Designing a nanobody against NusB

The target was NusB from Rhodobacterales, a bacterial transcription antitermination protein. The site was a largely helical surface, together with a neighbouring loop.

Target sequence: MIKKNIHAEKNVSKAVSRLYTVQALFQMESDNITLEQVLSEFTNYRDKENHKLNNFVKADLALFRQILRKTIEKQSSIDQSIEGLLKEGWPIERIDPILRSIFRAACSELLLGTPPKVVINEYLDIAKAFFPAGKQCQLANGVLDALAKNIMVKENS

Starting nanobody: DVQLVESGGGSVQAGGSLRLSCAASGRISSIEEVAWFRQAPGKEREFVVAIFLPLGRTSYADSVKGRFTISVDNAKDTVYLQMNSLKPEDTAVYYCAALLMGRGLVSPELYWGLGTQVTVSS

The predicted pose of the binder on its target:
């Protein structure tokens, strides 16, 4: 009996949640609003139910809340990890705020145990959505790859 | 408000192809998702495909996977459904639906087109 990898697909519901997390982190930083306020804004119109919307994309609100809460709980250590991967002359406060939010959410999801290849692919797709022609995607690819490797080394050692 | 106008329906023989269009107007910047649904006579409306526009991610019903493809032309504010290898079971009225979401909305807003008939004969 041979096991095959049956989880190679992109989960649309989780992709929406990751995008919302990045947007929420950016909004909290730029507008100085609380976690509870941003949770309310992002869940009001996705709250439930419209069973007529049965197969429309529904955000995975549990994942959204998990990543957002983890980021806030571990923000200092997450920022240290990100800053250690930036080249000289690029301190974390000097990078694009959307990129900063992407890296924070990705690092949090790695800490939550999401497979590294999933994290890299999903957050790079988000970076491409914000920066379709920009050099920011090259930076994002390098930082996400390095974050994933660093967390894998810690877990295995 | 959002208005959705479907076009491109018609009659084809089994194995044929059609491309449906859904042209959107109005508050289209708030549209986050577009979907196609279909309804055969005497049956409930069923999901065909959806696209989450910000990331271009799609979800297809099993019955149409590999035969139908959704795509978007942002310059024309139009969503397409390319239907290949059509079967008599695909005969239905096809509806475009748009789901408006965004920060500041109290609840999701759902808009439907009037539908376009697709008939596939054996």
């Amino acid at each position: 009996m041979i096991k095959k990898n049956i989880h190679a697909e992109k989960n649309v519901s989780k992709a929406v949640s990751r995008l919302y997390t990045v947007q929420a982190l950016f909004q909290m930083e730029s507008d100085n609003i609380t976690l509870e306020q941003v949770l309310s804004e992002f869940t009001n119109y996705r709250d439930k139910e419209n069973h007529k919307l049965n197969n429309f994309v529904k955000a995975d609100l549990a994942l959204f809340r998990q990543i957002l809460r983890k980021t806030i709980e571990k923000q200092s250590s997450i920022d240290q990890s990100i800053e250690g991967l930036l080249k000289e002359g690029w301190p974390i406060e000097r990078i694009d705020p959307i990129l900063r939010s992407i890296f924070r959410a990705a690092c949090s999801e790695l800490l939550l145990g999401t497979p590294p290849k999933v994290v890299i692919n999903e957050y790079l797709d988000i970076a491409k959505a914000f920066f379709p022609a920009g050099k920011q995607c090259q930076l994002a690819n390098g930082v996400l790859d390095a974050l994933a490797k660093n967390i894998m080394v810690k877990e295995n050692s | 408000d959002v208005q959705l106008v479907e076009s491109g329906g018609g009659s084809v023989q089994a194995g044929g192809s059609l491309r449906l269009s859904c042209a959107a107007s109005g508050r289209i910047s708030s549209i986050e998702e577009v979907a196609w649904f279909r309804q055969a006579p005497g049956k409930e409306r069923e999901f065909v495909v959806a696209i989450f526009l910000p990331l271009g991610r799609t979800s297809y019903a099993d019955s149409v996977k590999g035969r139908f493809t959704i795509s978007v032309d942002n310059a024309k504010d139009t969503v397409y459904l390319q239907m290949n290898s059509l079967k008599p079971e695909d005969t239905a009225v096809y509806y475009c639906a748009a789901l408006l979401m965004g920060r500041g909305l109290v609840s999701p807003e759902l808009y439907w087109g009037l539908g376009t008939q697709v008939t596939v004969s054996s």

At the start, the binder's CDR2 lay against the target helix bearing Val12, Ala15 and Leu19, and CDR3 reached the target's Phe42 and Tyr45. Residues from CDR1, CDR3 and the framework gathered around the target's loop residue Phe56. Numbering runs sequentially along each chain, without an antibody scheme, and every mutation is in the binder. All structures and binding effects here were computed, and would need experiments to confirm them.

1. Versus the running best, still the starting design, the Pro54Glu and Leu105Tyr variant was probably a much weaker binder. Pro54 had rested on the target's Leu19, and Leu105 had only grazed its Tyr45. The variant had no reliable pose. A charge beside a leucine may have been costly, but the tyrosine could also have been responsible.

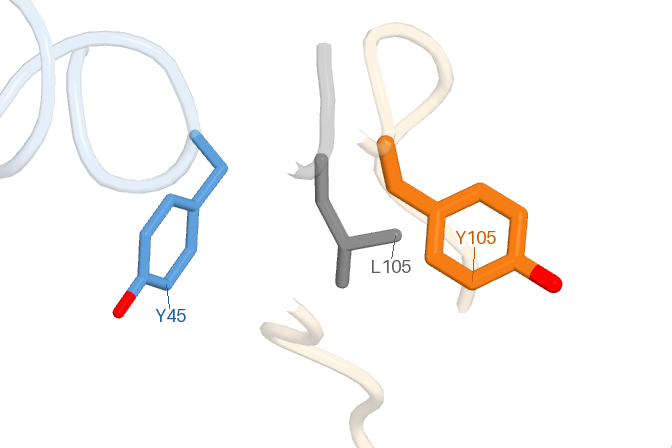
Leu105Tyr near the target's Tyr45, with the variant laid onto the earlier pose; in close-ups the old side chain is gray, the new one orange and target residues blue. Dashes in these pictures mark polar contacts in a single prediction; the text counts only contacts that most of the models share.

2. What Glu32Asp and Leu105Pro did, basically, was boost predicted binding. Glu32 had hydrogen-bonded to the target's Tyr20, yet neither new residue made a steady contact, so the contacts did not explain the gain. Proline restricts the backbone and may have helped shape CDR3. Both mutations were carried forward.

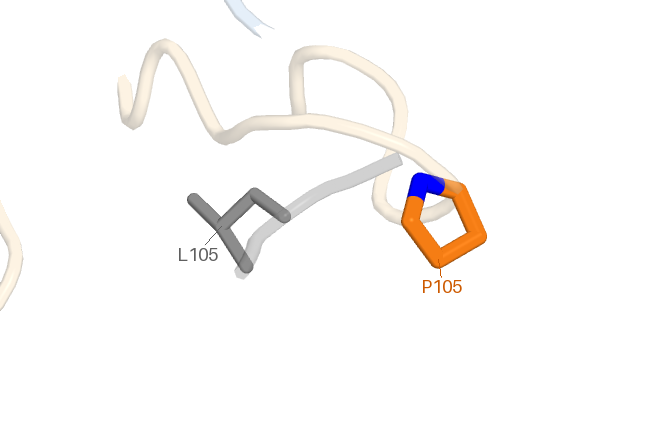
Leu105Pro, with the old binder laid onto the new pose and no target residue close enough to draw.

3. Next came Glu33Gln, Phe52Val and Arg57Val, a computed improvement on the running best. Gln33 kept the contacts with the target's Phe56 and Val57, including a hydrogen bond to the Val57 backbone, and added one to Tyr20, plausibly because an amide can donate as well as accept. As the pose shifted, position 52 left the target's Val16 and Leu19 for its Val57. The binder's position 57 stayed on target Val12 but gave up salt bridges to Glu122 and Asp125, evidently an affordable loss in this combination. All three mutations were kept.

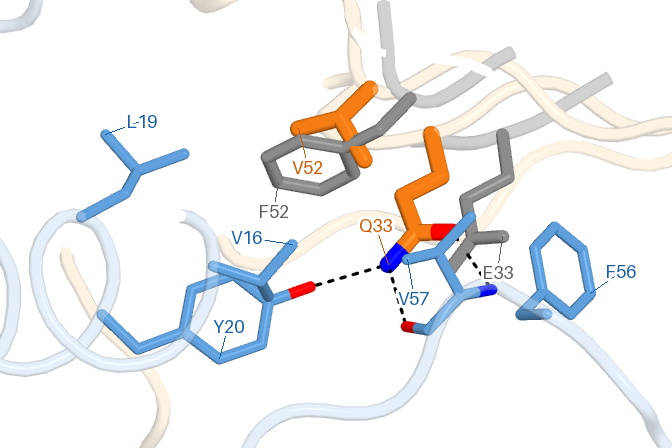
Glu33Gln and Phe52Val with the target's Val16, Leu19, Tyr20, Phe56 and Val57.

4. Met101Ala and Val106Thr left the predicted hold on the target looser. Met101 had lain against the target's Tyr20 and Tyr45, whereas alanine only brushed Arg46. Val106 had contacted the target's Gln27, Ile33, Val38 and Glu41, with a backbone hydrogen bond to Gln27; threonine kept only Glu41. Shortening one side chain and making the other polar probably sacrificed hydrophobic packing.

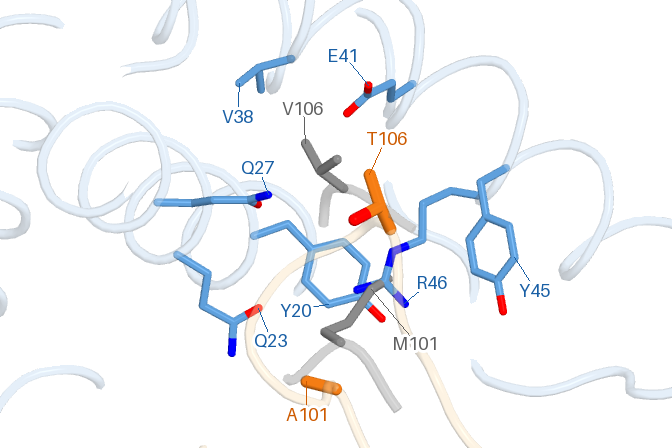
Val106Thr and Met101Ala with target residues including Tyr20, Gln27, Val38, Glu41 and Tyr45.

5. The Pro54Leu and Leu99Lys variant was probably a stronger binder than the running best. Leu54 kept the target's Leu19 and also reached Phe130. Lys99 retained the target's Tyr45 and Phe56 and added Leu53, a reminder that lysine has a long nonpolar stem. The added packing may have outweighed what the shifted pose lost, including Val106's hydrogen bond to target Gln27. This pair went forward.

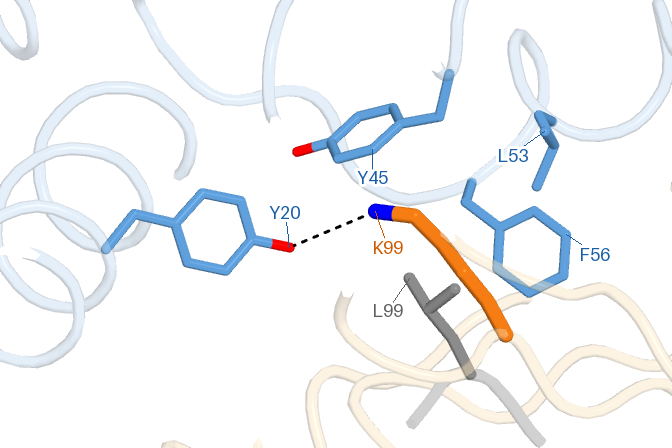
Leu99Lys with the target's Tyr20, Tyr45, Leu53 and Phe56.

6. Gly104Leu and Ser107Leu basically left predicted binding as it was. The original residues had only skimmed the target. Leu104 now lay against its Ile33 and Val38, and Leu107 against its Glu41 and Tyr45. Extra contact brought no clear benefit, perhaps because it came at a cost in loop conformation, and the running best stayed.

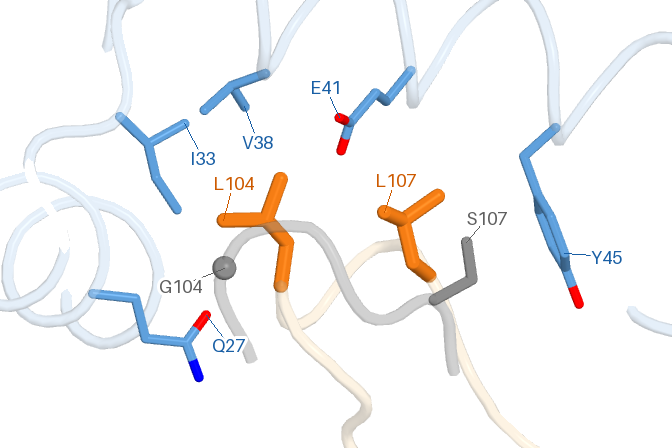
Gly104Leu and Ser107Leu near the target's Gln27, Ile33, Val38, Glu41 and Tyr45, with the old binder laid onto the new pose.

7. For Ser59Asn and Ala97Gly, the prediction was a step back from the running best. Ser59 had sat against the target's Val57, while asparagine made only glancing contacts there and nearby. Glycine lost Ala97's faint contact with target Phe56. Both changes may have loosened the fit around the target loop.

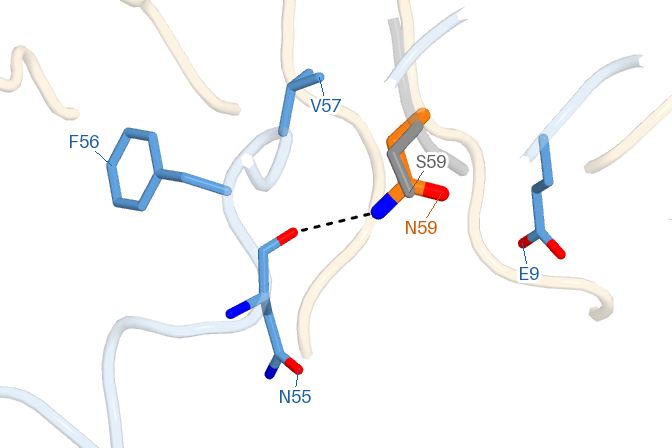
Ser59Asn with the target's Glu9, Asn55, Phe56 and Val57.

8. Ala50Val and Leu54Tyr left the modelled grip much looser. Ala50 had fitted against the target's Phe56, but the larger valine scarcely met it, and the pose moved. Tyr54 kept the target's Leu19 and Phe130 and added Ala129. Extra bulk at either position may have pushed the binder out of its close fit.

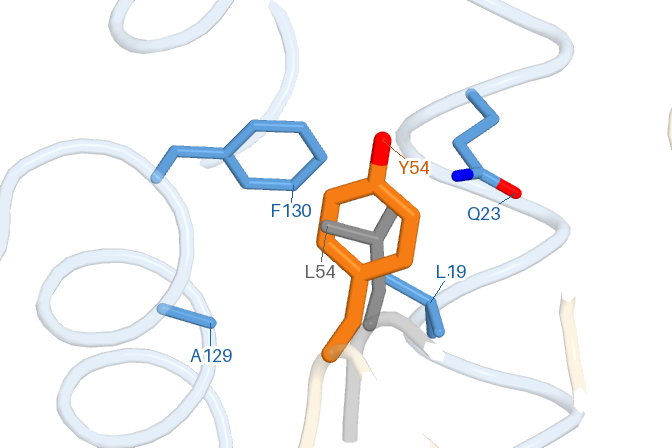
Leu54Tyr with the target's Leu19, Gln23, Ala129 and Phe130.

9. Against the running best, the Ala97Ser and Arg103Tyr variant was probably far weaker. Arg103 had by then formed a salt bridge with the target's Asp31, which tyrosine exchanged for packing on Gln27. Ser97, like alanine, hardly touched target Phe56. The lost charge pair was the visible suspect, though serine might have disturbed the nanobody itself.

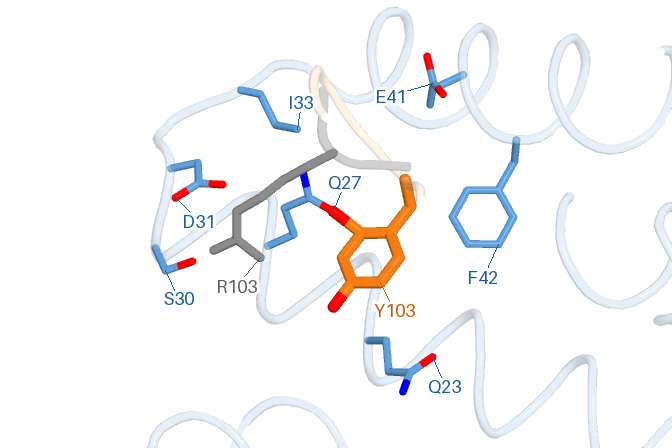
Arg103Tyr with target residues including Gln27, Asp31 and Ile33.

10. What Gln33Ile and Gly104Ile did was sharply reduce predicted binding. No dependable pose emerged. An isoleucine side chain could not reproduce Gln33's hydrogen bonding to the target. Gly104 had made little contact, but a residue that branches beside the backbone might have strained CDR3.

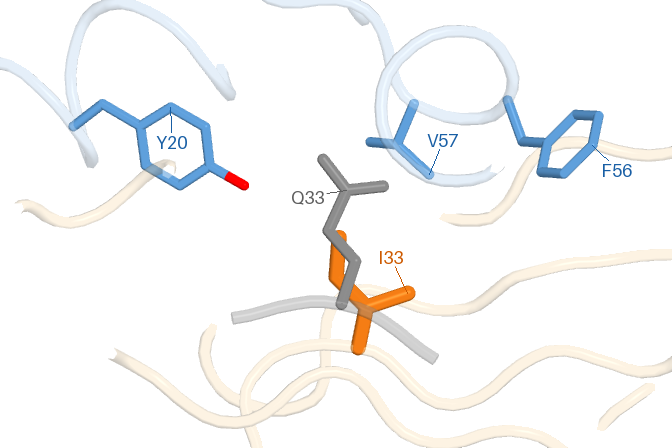
Gln33Ile with the target's Tyr20, Phe56 and Val57.

11. Val106Leu with Pro108Thr was computed as an advance on the running best. Val106 no longer had a steady contact, whereas leucine reached the target's Val38, Phe42, Tyr45 and Phe64. Thr108 touched target Tyr45 more lightly than proline had, and Pro105 gained the target's Ala24, Gln27 and Ile33. Leucine's longer reach into a hydrophobic patch was the likeliest explanation, although threonine may have freed the loop to settle. Both were carried forward.

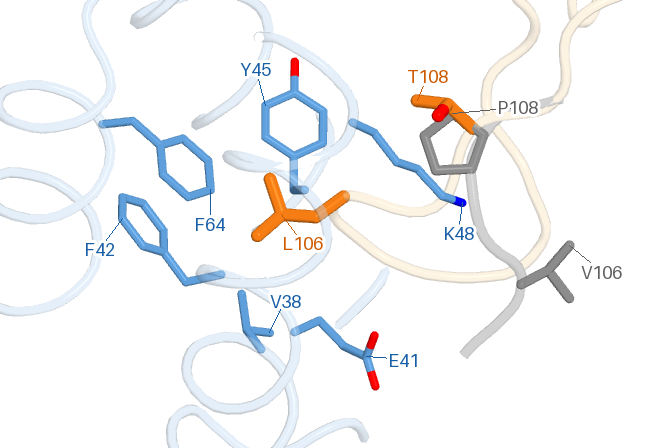
Val106Leu and Pro108Thr near the target's Val38, Glu41, Phe42, Tyr45, Lys48 and Phe64, with the old binder laid onto the new pose.

12. Asp32Val, Leu54Tyr and Leu110Phe left the predicted hold far looser, with no convincing pose. In the running best, Asp32 hydrogen-bonded to the target's Tyr20, Leu54 lay on its Leu19, Ala129 and Phe130, and Leu110 met its Phe56. The variant removed a polar partner and enlarged two side chains at once, so the cause was unclear.

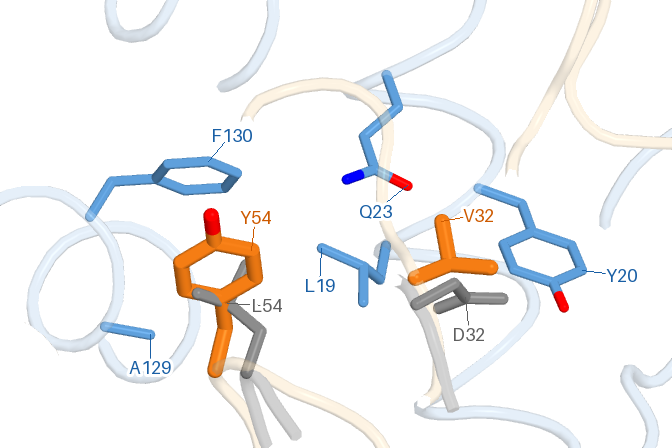
Leu54Tyr and Asp32Val with the target's Leu19, Tyr20, Gln23, Ala129 and Phe130.

13. The Val34Ile and Gly104Val variant was probably weaker than the running best. Position 34 stayed marginal to the target's Phe56, and Val104 found no steady partner. Elsewhere, the binder's Glu44 lost its salt bridge to target Lys52, Arg45 left target Leu53, and Pro105 left target Ala24. Despite new packing by the binder's Leu55 and Met101, these losses suggested an indirect disturbance.

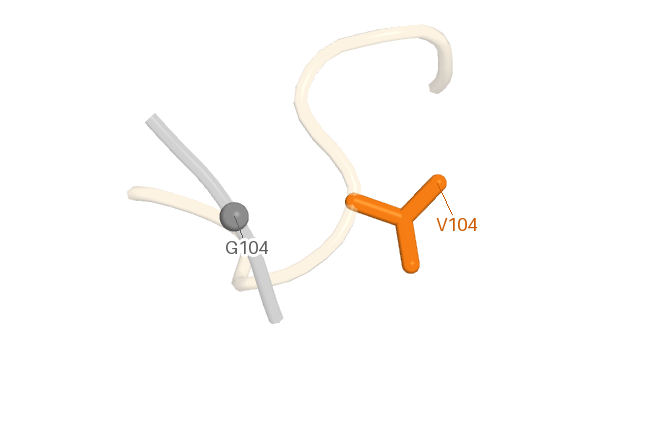
Gly104Val, with the old binder laid onto the new pose and no target residue within drawing range.

14. Asp32Val and Leu54Tyr, with Leu110 unchanged, basically cut predicted binding steeply. Again no pose could be trusted, so Leu110Phe had not been necessary for the collapse in variant 12. Tyr54 had allowed a pose in variant 8, on an earlier background, which cast some suspicion on losing Asp32's hydrogen bond to the target's Tyr20.

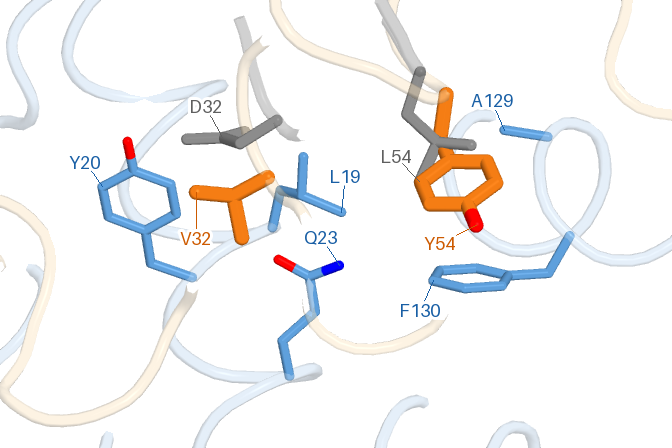
Leu54Tyr and Asp32Val beside the target's Leu19, Tyr20, Gln23, Ala129 and Phe130.

15. With Gly104Asp and Pro105Asp, the prediction was a large regression from the running best. Pro105 had nestled among the target's Ala24, Gln27, Ile33 and Val38, and neither aspartate held a steady contact. The pose shifted, and Leu106 lost target Phe42. Two negative charges were presumably ill suited to a largely nonpolar patch near the target's Asp31 and Glu41.

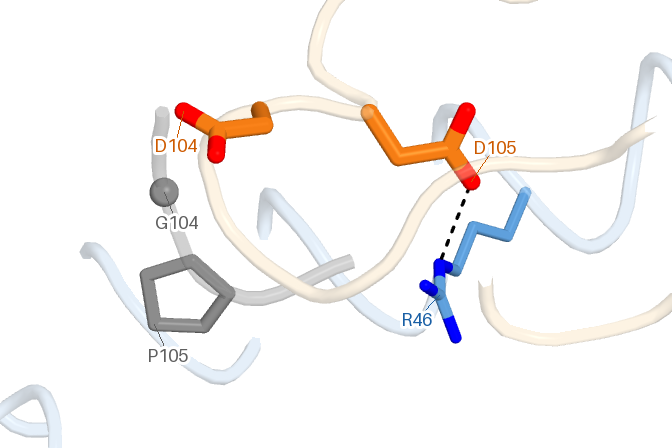
Pro105Asp and Gly104Asp with the target's Arg46, the old binder laid onto the new pose.

16. Val52Ala and Leu54Tyr loosened the computed hold on the target. Ala52 still met the target's Val57, and Tyr54 kept Leu19 and Phe130 but lost Ala129. The binder's Pro105 traded the target's Gln27, Ile33 and Val38 for Tyr20. Every variant with Tyr54 had now fallen behind, suggesting that the ring fitted less well than leucine, though it was never tested alone.

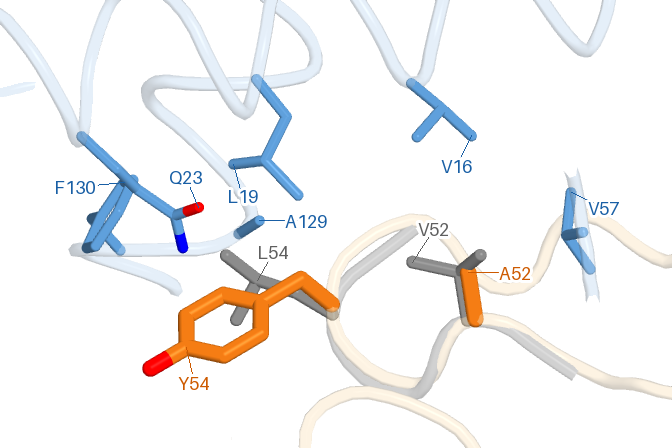
Leu54Tyr and Val52Ala with the target's Val16, Leu19, Gln23, Val57, Ala129 and Phe130.

17. Versus the running best, the Ile51Pro and Val52Ile variant was probably much the weaker binder. Ile51 had only brushed the target's Val57, while Val52 had rested on it, and the variant yielded no credible pose. Proline lacks a backbone NH and may have disrupted the strand leading into CDR2, although crowding by Ile52 was also possible.

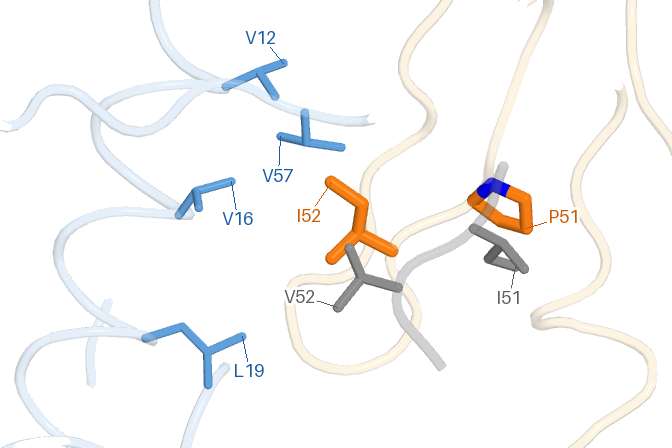
Val52Ile and Ile51Pro with the target's Val12, Val16, Leu19 and Val57.

18. What Gln33Ser and Leu110Ile did was greatly reduce predicted binding. Ile110 still packed against the target's Phe56, but serine barely reached it and lost the hydrogen bonds to target Tyr20 and the Val57 backbone. The pose moved, and the binder's Glu44 and Pro105 lost contacts too. Alongside variant 10, this suggested that position 33 needed both length and polarity.

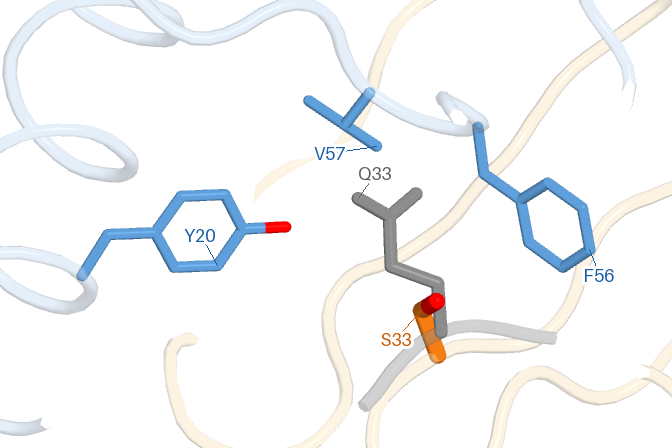
Gln33Ser with the target's Tyr20, Phe56 and Val57.

The best design overall was variant 11, carrying Glu32Asp, Glu33Gln, Phe52Val, Pro54Leu, Arg57Val, Leu99Lys, Leu105Pro, Val106Leu and Pro108Thr. It was predicted to bind far better than the start, with a confidently modelled interface.

Final nanobody: DVQLVESGGGSVQAGGSLRLSCAASGRISSIDQVAWFRQAPGKEREFVVAIVLLLGVTSYADSVKGRFTISVDNAKDTVYLQMNSLKPEDTAVYYCAAKLMGRGPLSTELYWGLGTQVTVSS

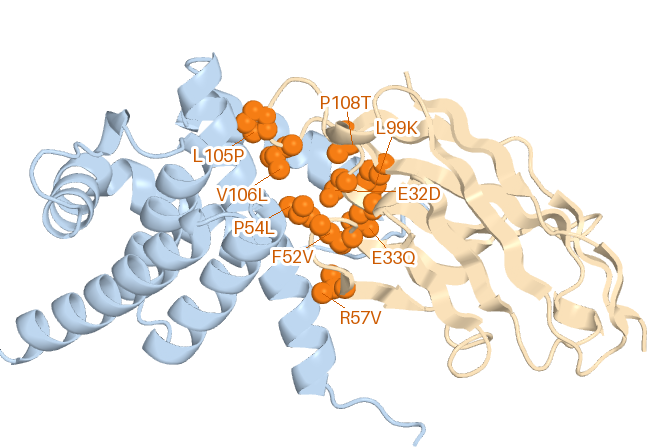
The whole final complex, with the target pale blue, the binder pale orange and side chains that differ from the start as orange spheres.

So what did this target want? Mutations always came in groups, so each preference remains an inference. The predictions favored a close nonpolar fit around the target's Phe56, supplied by the binder's Ala35, Phe37, Ala50 and Leu110. They also favored polar partners nearby: binder Asp32 and Gln33 for target Tyr20, Gln33 for the target's Val57 backbone, Lys99 for target Asn54, and Glu44 for target Lys52.

On the helices, they favored moderately sized nonpolar side chains. The binder's Leu54 covered the target's Leu19, Ala129 and Phe130, with its Leu55 and Val57 further along on Ala15 and Val12. In CDR3, Pro105 sat against the target's Ala24, Gln27, Ile33 and Val38, and Leu106 reached its Val38, Phe42, Tyr45 and Phe64.

The predictions argued against tyrosine or glutamate at binder position 54, acidic residues at 104 and 105, valine or isoleucine at 104, and proline at 51. Variants that gave up Asp32, Gln33 or Arg103 also fared poorly. Overall, they favored side chains matched in size and polarity to each patch, since added contact alone did not ensure a gain.